Antibody Fv design against a DUF3247 family protein from Xanthomonadaceae

Target sequence: MSKYADAVHTDPETIAALQAWLPHLPEQAQVLVLLDDGTQVSGTVSVRPTLQTFRDHHEHEGINGVLRLDDLLDPAQQHYIWLDRIREVQPLAPAS

Starting Fv, numbered sequentially along each chain: VH: DVQLQESGPSLVKPSQTLSLTCSVTGDSIGSGTWSWIRKFPGNRLEYMGYVGIFGRTYYNPSLKSRISITRDTSKNQYYLDLNSVTTEDTATYYCANLALDYWGQGTLVTVSA VL: DIVLTQSPATLSVTPGNSVSLSCRASQSVNKLLHWYQQKSHESPRLLIKYSLMRESGIPSRFRGRGRGTRFRLSINSVETEDFGMYFCQQGNILPPTFGGGTKLEIK

The two are predicted to dock like this:
Amino acid sequence: MSKYADAVHTDPETIAALQAWLPHLPEQAQVLVLLDDGTQVSGTVSVRPTLQTFRDHHEHEGINGVLRLDDLLDPAQQHYIWLDRIREVQPLAPAS
Amino acid sequence: DVQLQESGPSLVKPSQTLSLTCSVTGDSIGSGTWSWIRKFPGNRLEYMGYVGIFGRTYYNPSLKSRISITRDTSKNQYYLDLNSVTTEDTATYYCANLALDYWGQGTLVTVSA
Amino acid sequence: DIVLTQSPATLSVTPGNSVSLSCRASQSVNKLLHWYQQKSHESPRLLIKYSLMRESGIPSRFRGRGRGTRFRLSINSVETEDFGMYFCQQGNILPPTFGGGTKLEIK
């Protein structure tokens, strides 16, 4: 069973860039994620993301990953973010 | 605990480059995204831009070709360069993280002949 | 850019009374509207994030509400330490933008 993505990546430099996000997205971290369209999403990392093989809509195979955030205000609301859409990540200060 | 502190000249002449340093303690700047904001006389705040985890930058289109934000992770500092300043650039300049929950104390820069 | 309009520009209040400050956005910012206090010669201090979440150490007399384009900050029983400037800020889309501020002053 193939998983589908809007974009997949095969070049080593892009894959390395996707992999470089993973240390900044540990499970249970609260983060602000800035997307490539300039919008922001803030939430708790529910599961540490991994790189996986996907197919695009032309059946080409490549690498991407999905980040799931539970919304800070409504934890039942989930955000699914493709790793290649991430522009920046900012850790949020924990409640003291 | 994260602390930020601006440093640089308080007086810059028109047409020169305004250059400021933000020194960060309590965390590595390589693990976050760091901003410059300014407050004009009359209490108007303007977000200027950021430098991110991998050195990528964003600049407010209002400042585009005049602004440069850089960093030096070995010194745990990041920098603002604003070129071709005019008296309209007189403001208090703040460094802050992207989430805008940590701010420096601010430094007033006056642009005057 | 998203324009944030704060009202009133100045609010005079006797300590012990309650006030409400308004912030309107030119387009929806969902819940990504934040409130800051700034006293003379100080940097901005984050009070309320995401419309309604008080930052650590902020007294419960500060309360935020709103979603979309209309937001309010309430201060129950204003204390003398509360006087100063209040700014709203949107984080929904780059660039982040700020309101023009409300000055809270003693009556």

All structures and binding outcomes here are computed predictions, not measurements.

Trial 1. Q: Heavy-chain G32 in CDR-H1 grazes target V89, Q90 and P91, while light-chain N92 in CDR-L3 hydrogen-bonds backbone to backbone with target Q40. What do G32→S and N92→Y do? A: Predicted affinity rises, making this the current lead. S32 hydrogen-bonds to target Q90, and Y92 keeps the Q40 bond. A backbone bond to Q90 also passes from heavy-chain T33 to L98. Serine's small hydroxyl plausibly suits that glutamine, though neither mutation is tested alone.

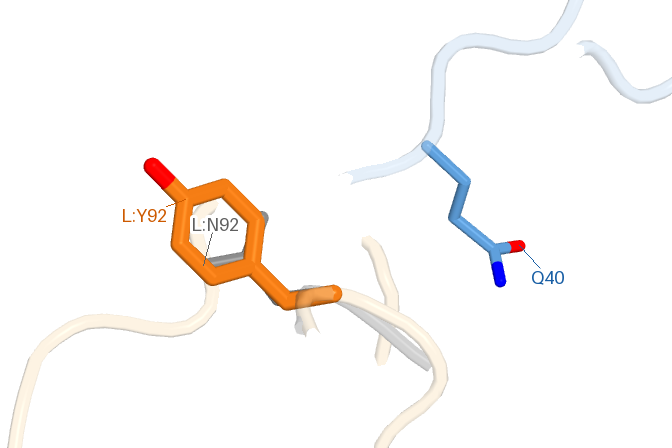
Light-chain N92→Y beside target Q40, with the old side chain gray, the new one orange and target residues blue. The close-ups each come from a single predicted structure, whose polar contacts are dashed; the text counts only contacts that most of the models share.

Trial 2. Q: Heavy-chain D27 has no lasting target contact, and heavy-chain Y50 in CDR-H2 rests against target L34 and E88. What follows from D27→V and Y50→R? A: Predicted affinity falls sharply, and the complex cannot be modelled reliably. Arginine might pair with E88, but losing the ring that covers hydrophobic L34 may cost more.

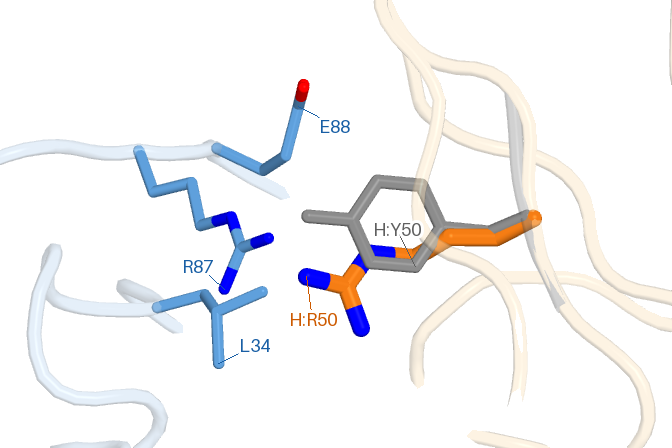
Heavy-chain Y50→R, laid onto the earlier design's pose, near target L34, R87 and E88.

Trial 3. Q: Heavy-chain G30 skims target H24, and light-chain K31 in CDR-L1 leans on target L73. How do G30→T and K31→Y fare? A: Both join the current lead, as predicted affinity rises. T30 still only skims H24, while Y31 lies against target D71 and L73 and hydrogen-bonds to D71. Heavy-chain T33 regains its backbone bond to Q90, and some packing shifts elsewhere. Tyrosine offers a ring to the leucine and a hydroxyl to the aspartate, which may contribute.

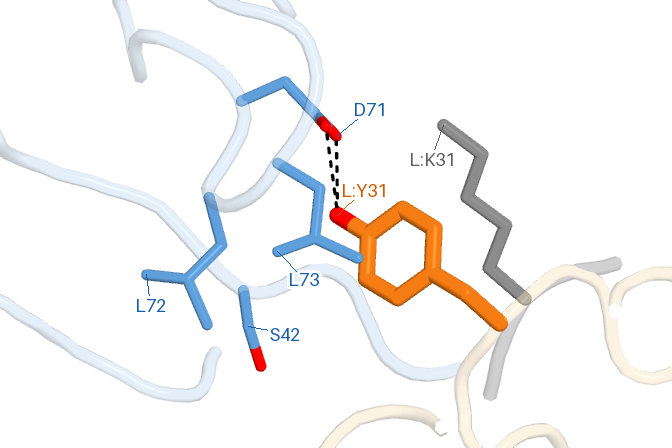
Light-chain K31→Y among target S42, D71, L72 and L73.

Trial 4. Q: Heavy-chain S32 hydrogen-bonds to target Q90, while heavy-chain I53 in CDR-H2 touches target H24 and makes a backbone bond with E88. What about S32→Q and I53→L? A: Predicted affinity holds level, so the current lead stays. Q32 keeps the Q90 bond and adds packing against Q90 and P91, and L53 also reaches V89. Heavy-chain L98 loses its backbone bond to Q90, perhaps offsetting the gains.

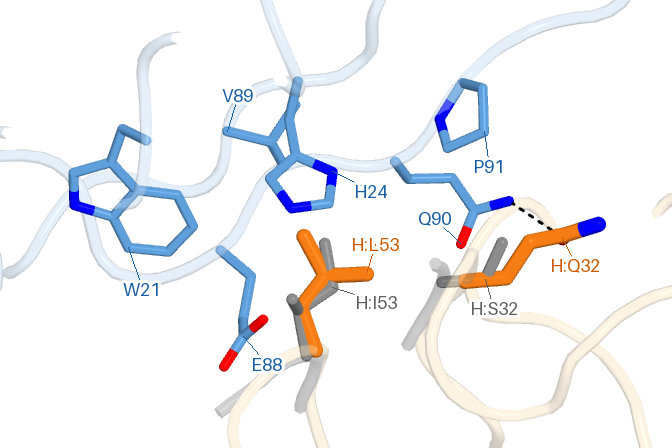
Heavy-chain I53→L and S32→Q with target W21, H24, E88, V89, Q90 and P91.

Trial 5. Q: In CDR-H3, heavy-chain A99 brushes target L32, Q90 and L92, and heavy-chain Y102 has no persistent contact in the current lead. What comes of A99→L and Y102→R? A: There is little change in predicted affinity, and neither is kept. L99 settles against the residues alanine brushed, while R102 stays unengaged. Neighbouring L98 loses its hold on Q90, so the larger side chain may simply trade one contact for another.

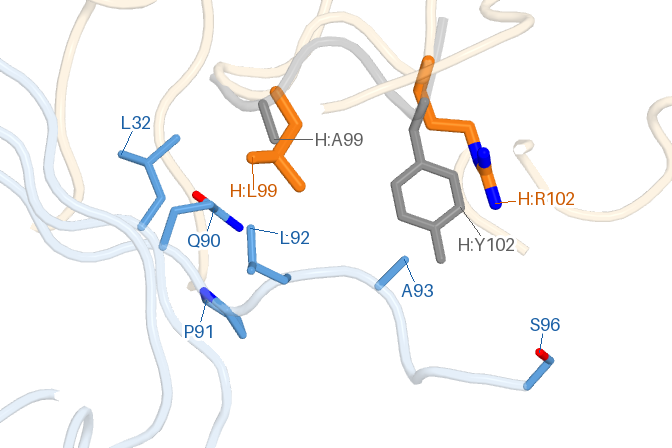
Heavy-chain A99→L and Y102→R near target L32, Q90, P91, L92, A93 and S96.

Trial 6. Q: Heavy-chain S31 and G52 lightly touch target P91 and E88 respectively, and light-chain I93 rests on target T39. What happens with heavy-chain S31→L and G52→H plus light-chain I93→K? A: Predicted affinity falls steeply, with no dependable model of the complex. Histidine may crowd the spot where glycine lets CDR-H2 approach E88, but the three effects cannot be separated.

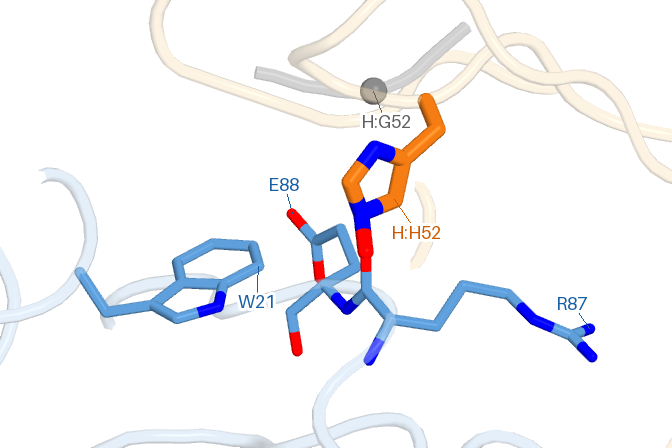
Heavy-chain G52→H near target W21, R87 and E88.

Trial 7. Q: Heavy-chain T33 hydrogen-bonds to target E88 and, through the backbone, to Q90. Heavy-chain Y102 is unengaged, and light-chain L32 contacts target Q40. How do heavy-chain T33→Y and Y102→T work with light-chain L32→M? A: The fall in predicted affinity is large, and the binder's placement becomes uncertain. One possibility is that tyrosine is too bulky at position 33, which lies close against the target strand.

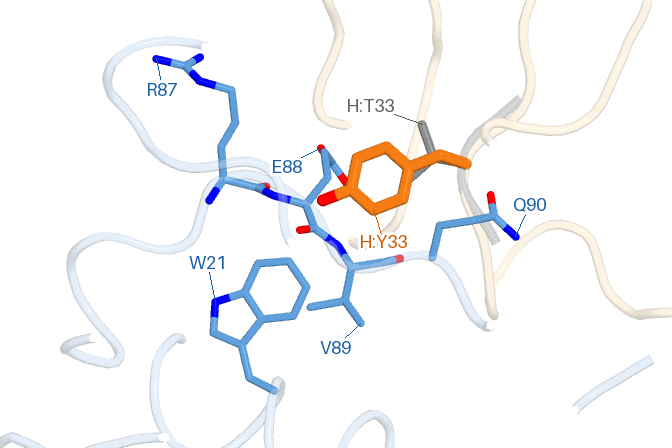
Heavy-chain T33→Y, laid onto the earlier design's pose, with target W21, R87, E88, V89 and Q90.

Trial 8. Q: Heavy-chain F54 lies against helical target residues A20 and W21, while heavy-chain L98 has both packing and a backbone bond with target Q90. What do F54→Y and L98→V bring? A: Predicted affinity falls, and the current lead stands. Y54 adds hydrogen bonds to target H24 and the A20 backbone. V98 still touches Q90 but loses the bond, and light-chain Y50 and L94 lose contact with target L92 and L34 respectively. The shorter valine may seat this region less well.

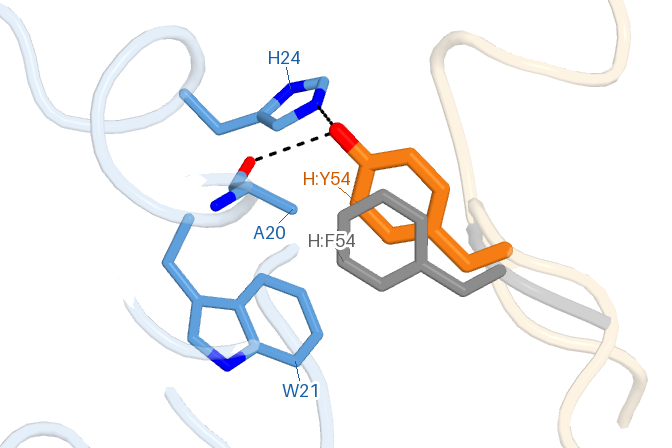
Heavy-chain F54→Y beside target A20, W21 and H24.

Trial 9. Q: On the heavy chain, S32 bonds to target Q90, Y50 covers target L34 and E88, and N97 grazes Q90. Where do S32→R, Y50→F and N97→R take the design? A: Predicted affinity falls. F50 preserves the packing, and R97 still only grazes Q90. R32 lies along Q90 and P91 but shifts its hydrogen bond to the P91 backbone, while heavy-chain L98 lets go of Q90. The long arginines may disturb the fit around that glutamine.

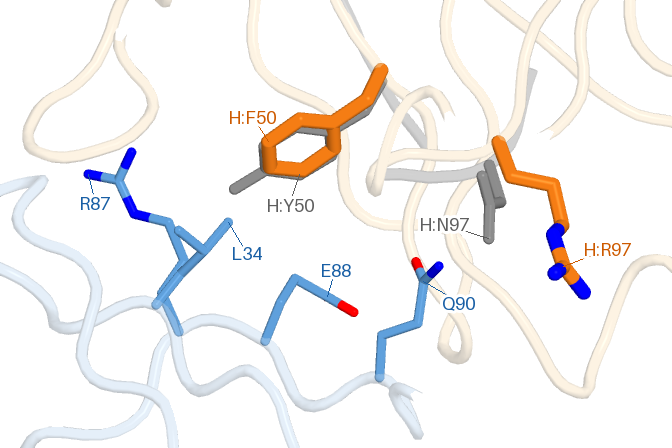
Heavy-chain Y50→F and N97→R with target L34, R87, E88 and Q90.

Trial 10. Q: Heavy-chain F54 contacts target A20 and W21, and heavy-chain L98 holds target Q90. Light-chain Y50 in CDR-L2 hydrogen-bonds to target S42 and nestles against S42, L72 and L92. What results from heavy-chain F54→Y and L98→E with light-chain Y50→R? A: No trustworthy complex emerges, and predicted affinity falls a long way. Putting charges in place of two largely nonpolar contact residues is a plausible cause, since burying a charge is costly.

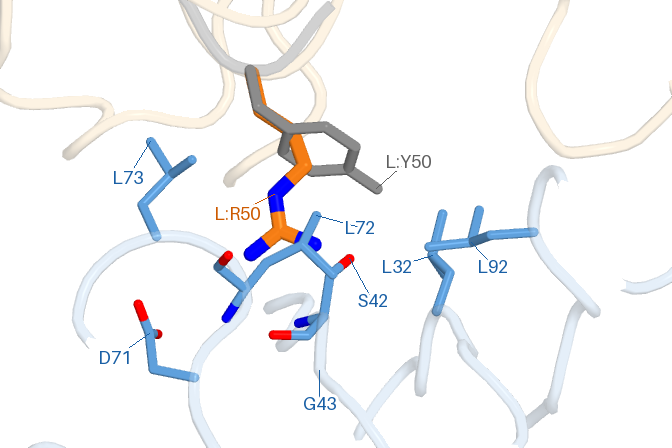
Light-chain Y50→R, laid onto the earlier design's pose, among target L32, S42, G43, D71, L72, L73 and L92.

Trial 11. Q: Heavy-chain T30 skims target H24, and heavy-chain I53 presses on H24 while making a backbone bond with target E88. What is the effect of T30→G and I53→P? A: Predicted affinity falls heavily. G30 drifts out of contact, P53 only brushes E88, and heavy-chain S32 and T33 lose their bonds to Q90. Proline has no backbone NH to donate and restricts loop shape, which probably unsettles both CDR-H2 and its neighbour.

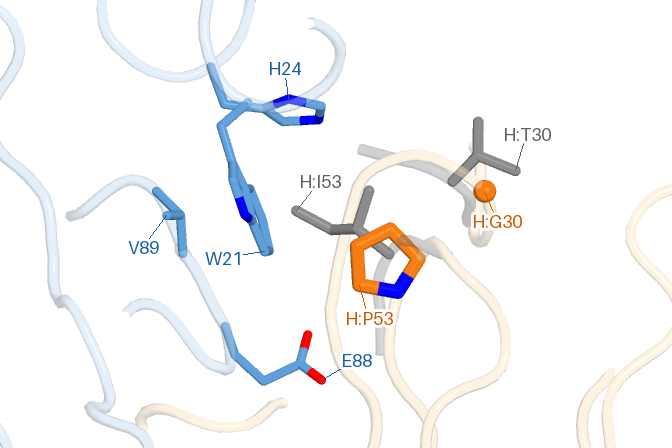
Heavy-chain I53→P and T30→G near target W21, H24, E88 and V89.

Trial 12. Q: Heavy-chain L98 engages target Q90, and light-chain Y92 pairs its backbone with that of target Q40. How do L98→Y and Y92→D turn out? A: They bring a large fall in predicted affinity. Y98 spreads across target L32, Q40 and Q90 and hydrogen-bonds to Q40, while D92 keeps the backbone pairing. However, both heavy-chain positions 32 and 98 lose their bonds to Q90. A buried hydroxyl or the new charge may be unwelcome, but the contacts do not fully explain so large a drop.

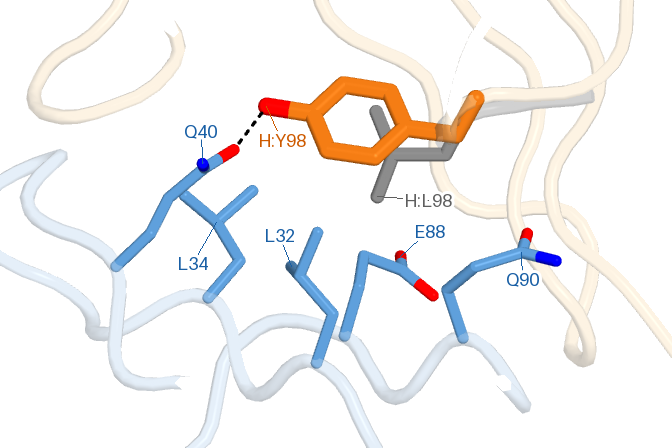
Heavy-chain L98→Y among target L32, L34, Q40, E88 and Q90.

Trial 13. Q: Heavy-chain T33 bonds to target E88 and Q90, heavy-chain I53 meets target H24 and E88, and light-chain L32 touches target Q40. What do heavy-chain T33→V and I53→L do alongside light-chain L32→Y? A: Predicted affinity rises, and all three enter the current lead. V33 swaps the E88 hydrogen bond for packing while keeping the backbone bond to Q90, and L53 adds target V89. Y32 stretches along target Q40, V41 and S42 and bonds to the S42 backbone. That wider coverage of the strand may help, although no mutation is isolated.

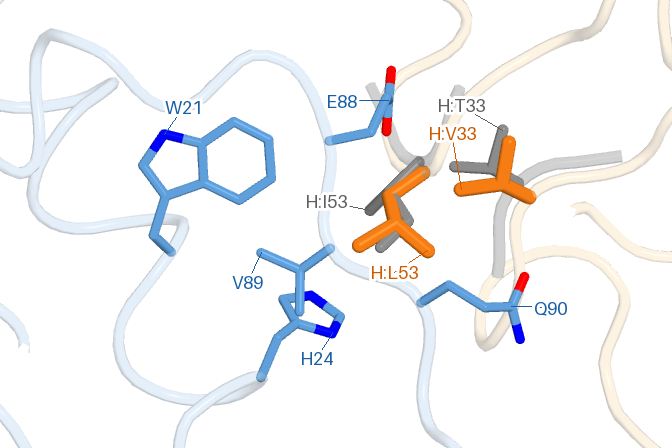
Heavy-chain I53→L and T33→V with target W21, H24, E88, V89 and Q90.

Trial 14. Q: Heavy-chain F54 sits on target A20 and W21, heavy-chain A99 brushes target L32, Q90 and L92, and light-chain I93 contacts target T39. What follows heavy-chain F54→Y and A99→L with light-chain I93→G? A: Predicted affinity is essentially unchanged, so none is adopted. Y54 again bonds to A20 and H24, and L99 makes fuller contact. G93 largely releases T39, which light-chain Y92 picks up. The tolerance of Y54 here hints that valine was the greater problem in trial 8.

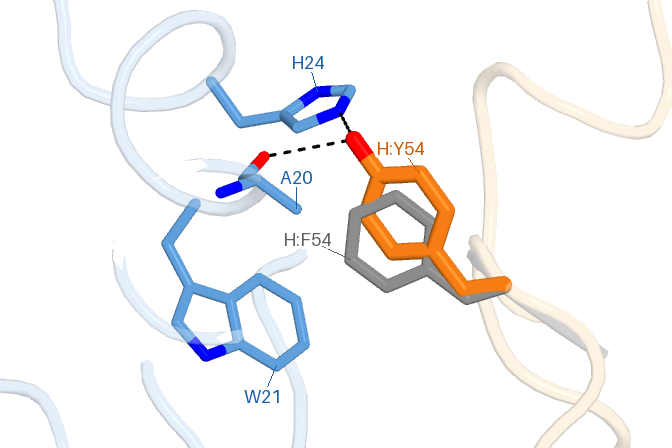
Heavy-chain F54→Y next to target A20, W21 and H24.

Trial 15. Q: Heavy-chain S31 grazes target P91, while light-chain Y31 bonds to target D71 and lies against D71 and L73. What about heavy-chain S31→V with light-chain Y31→V? A: The current lead stays, with predicted affinity about even. Heavy-chain V31 remains marginal. Light-chain V31 keeps L73 but gives up D71, and light-chain I93 slips off target T39. The D71 bond therefore looks dispensable, and an uncharged contact with L73 may suffice.

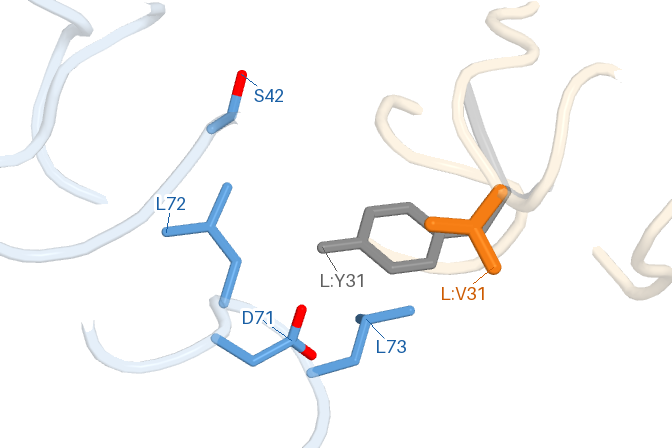
Light-chain Y31→V among target S42, D71, L72 and L73.

Trial 16. Q: Heavy-chain L98 rests on target Q90, and light-chain L52 and I93 on target L73 and T39 respectively. How does heavy-chain L98→F fare with light-chain L52→T and I93→K? A: Predicted affinity hardly moves, and none is carried forward. F98 extends to target L32 and Q40, T52 mostly withdraws from L73, and both K93 and light-chain Y92 touch T39. A ring evidently fits at position 98, so size alone is unlikely to explain trial 12.

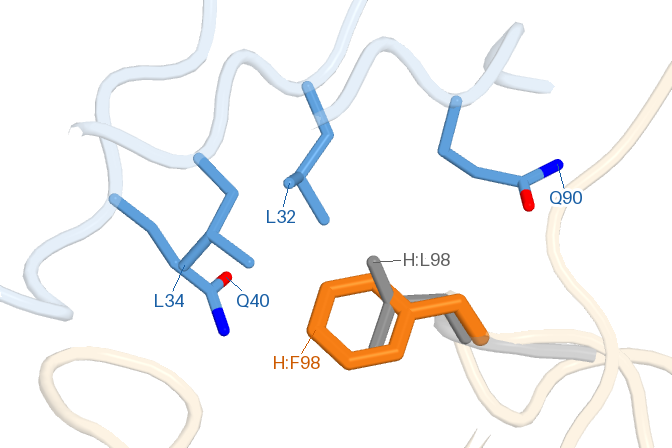
Heavy-chain L98→F with target L32, L34, Q40 and Q90.

The best design comes from trial 13, with predicted affinity far above that of the start. It carries heavy-chain G30→T, G32→S, T33→V and I53→L, and light-chain K31→Y, L32→Y and N92→Y.

Final sequence: VH: DVQLQESGPSLVKPSQTLSLTCSVTGDSITSSVWSWIRKFPGNRLEYMGYVGLFGRTYYNPSLKSRISITRDTSKNQYYLDLNSVTTEDTATYYCANLALDYWGQGTLVTVSA VL: DIVLTQSPATLSVTPGNSVSLSCRASQSVNYYLHWYQQKSHESPRLLIKYSLMRESGIPSRFRGRGRGTRFRLSINSVETEDFGMYFCQQGYILPPTFGGGTKLEIK

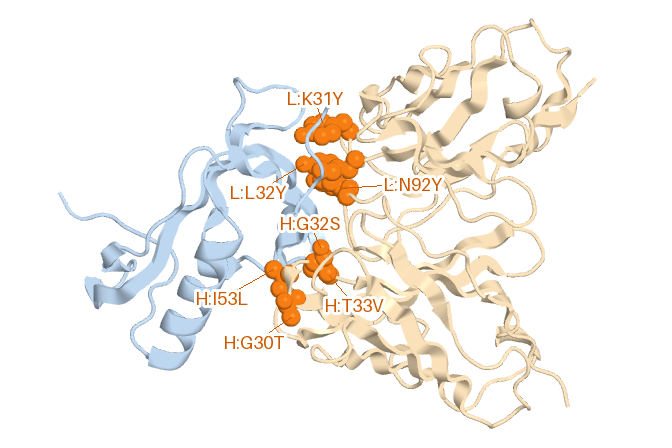
The whole final complex, with the target pale blue, the binder pale orange and side chains that differ from the start as orange spheres.

What does this target want from a binder? Along target E88 to Q90, the predictions favor a small hydrogen-bonding residue at heavy-chain 32, compact valine at 33, leucine or isoleucine at 53, and a sizeable nonpolar side chain at 98. They favor rings at heavy-chain 50, over target L34, and at 54, against the helix at A20 and W21. Along target G38 to S42, they favor tyrosines at light-chain 32 and 50, with backbone bonds from light-chain G91, Y92 and L94. Tyrosine or valine at light-chain 31 can cover target L73, and light-chain 93 is permissive.

The predictions disfavor designs with arginine at either chain's position 50, proline at heavy-chain 53, bulk at heavy-chain 33 or 52, valine, glutamate or tyrosine at heavy-chain 98, or aspartate at light-chain 92, though each appears only alongside other mutations. Extra contacts are not enough in themselves, especially when they come at the expense of the hold on target Q90.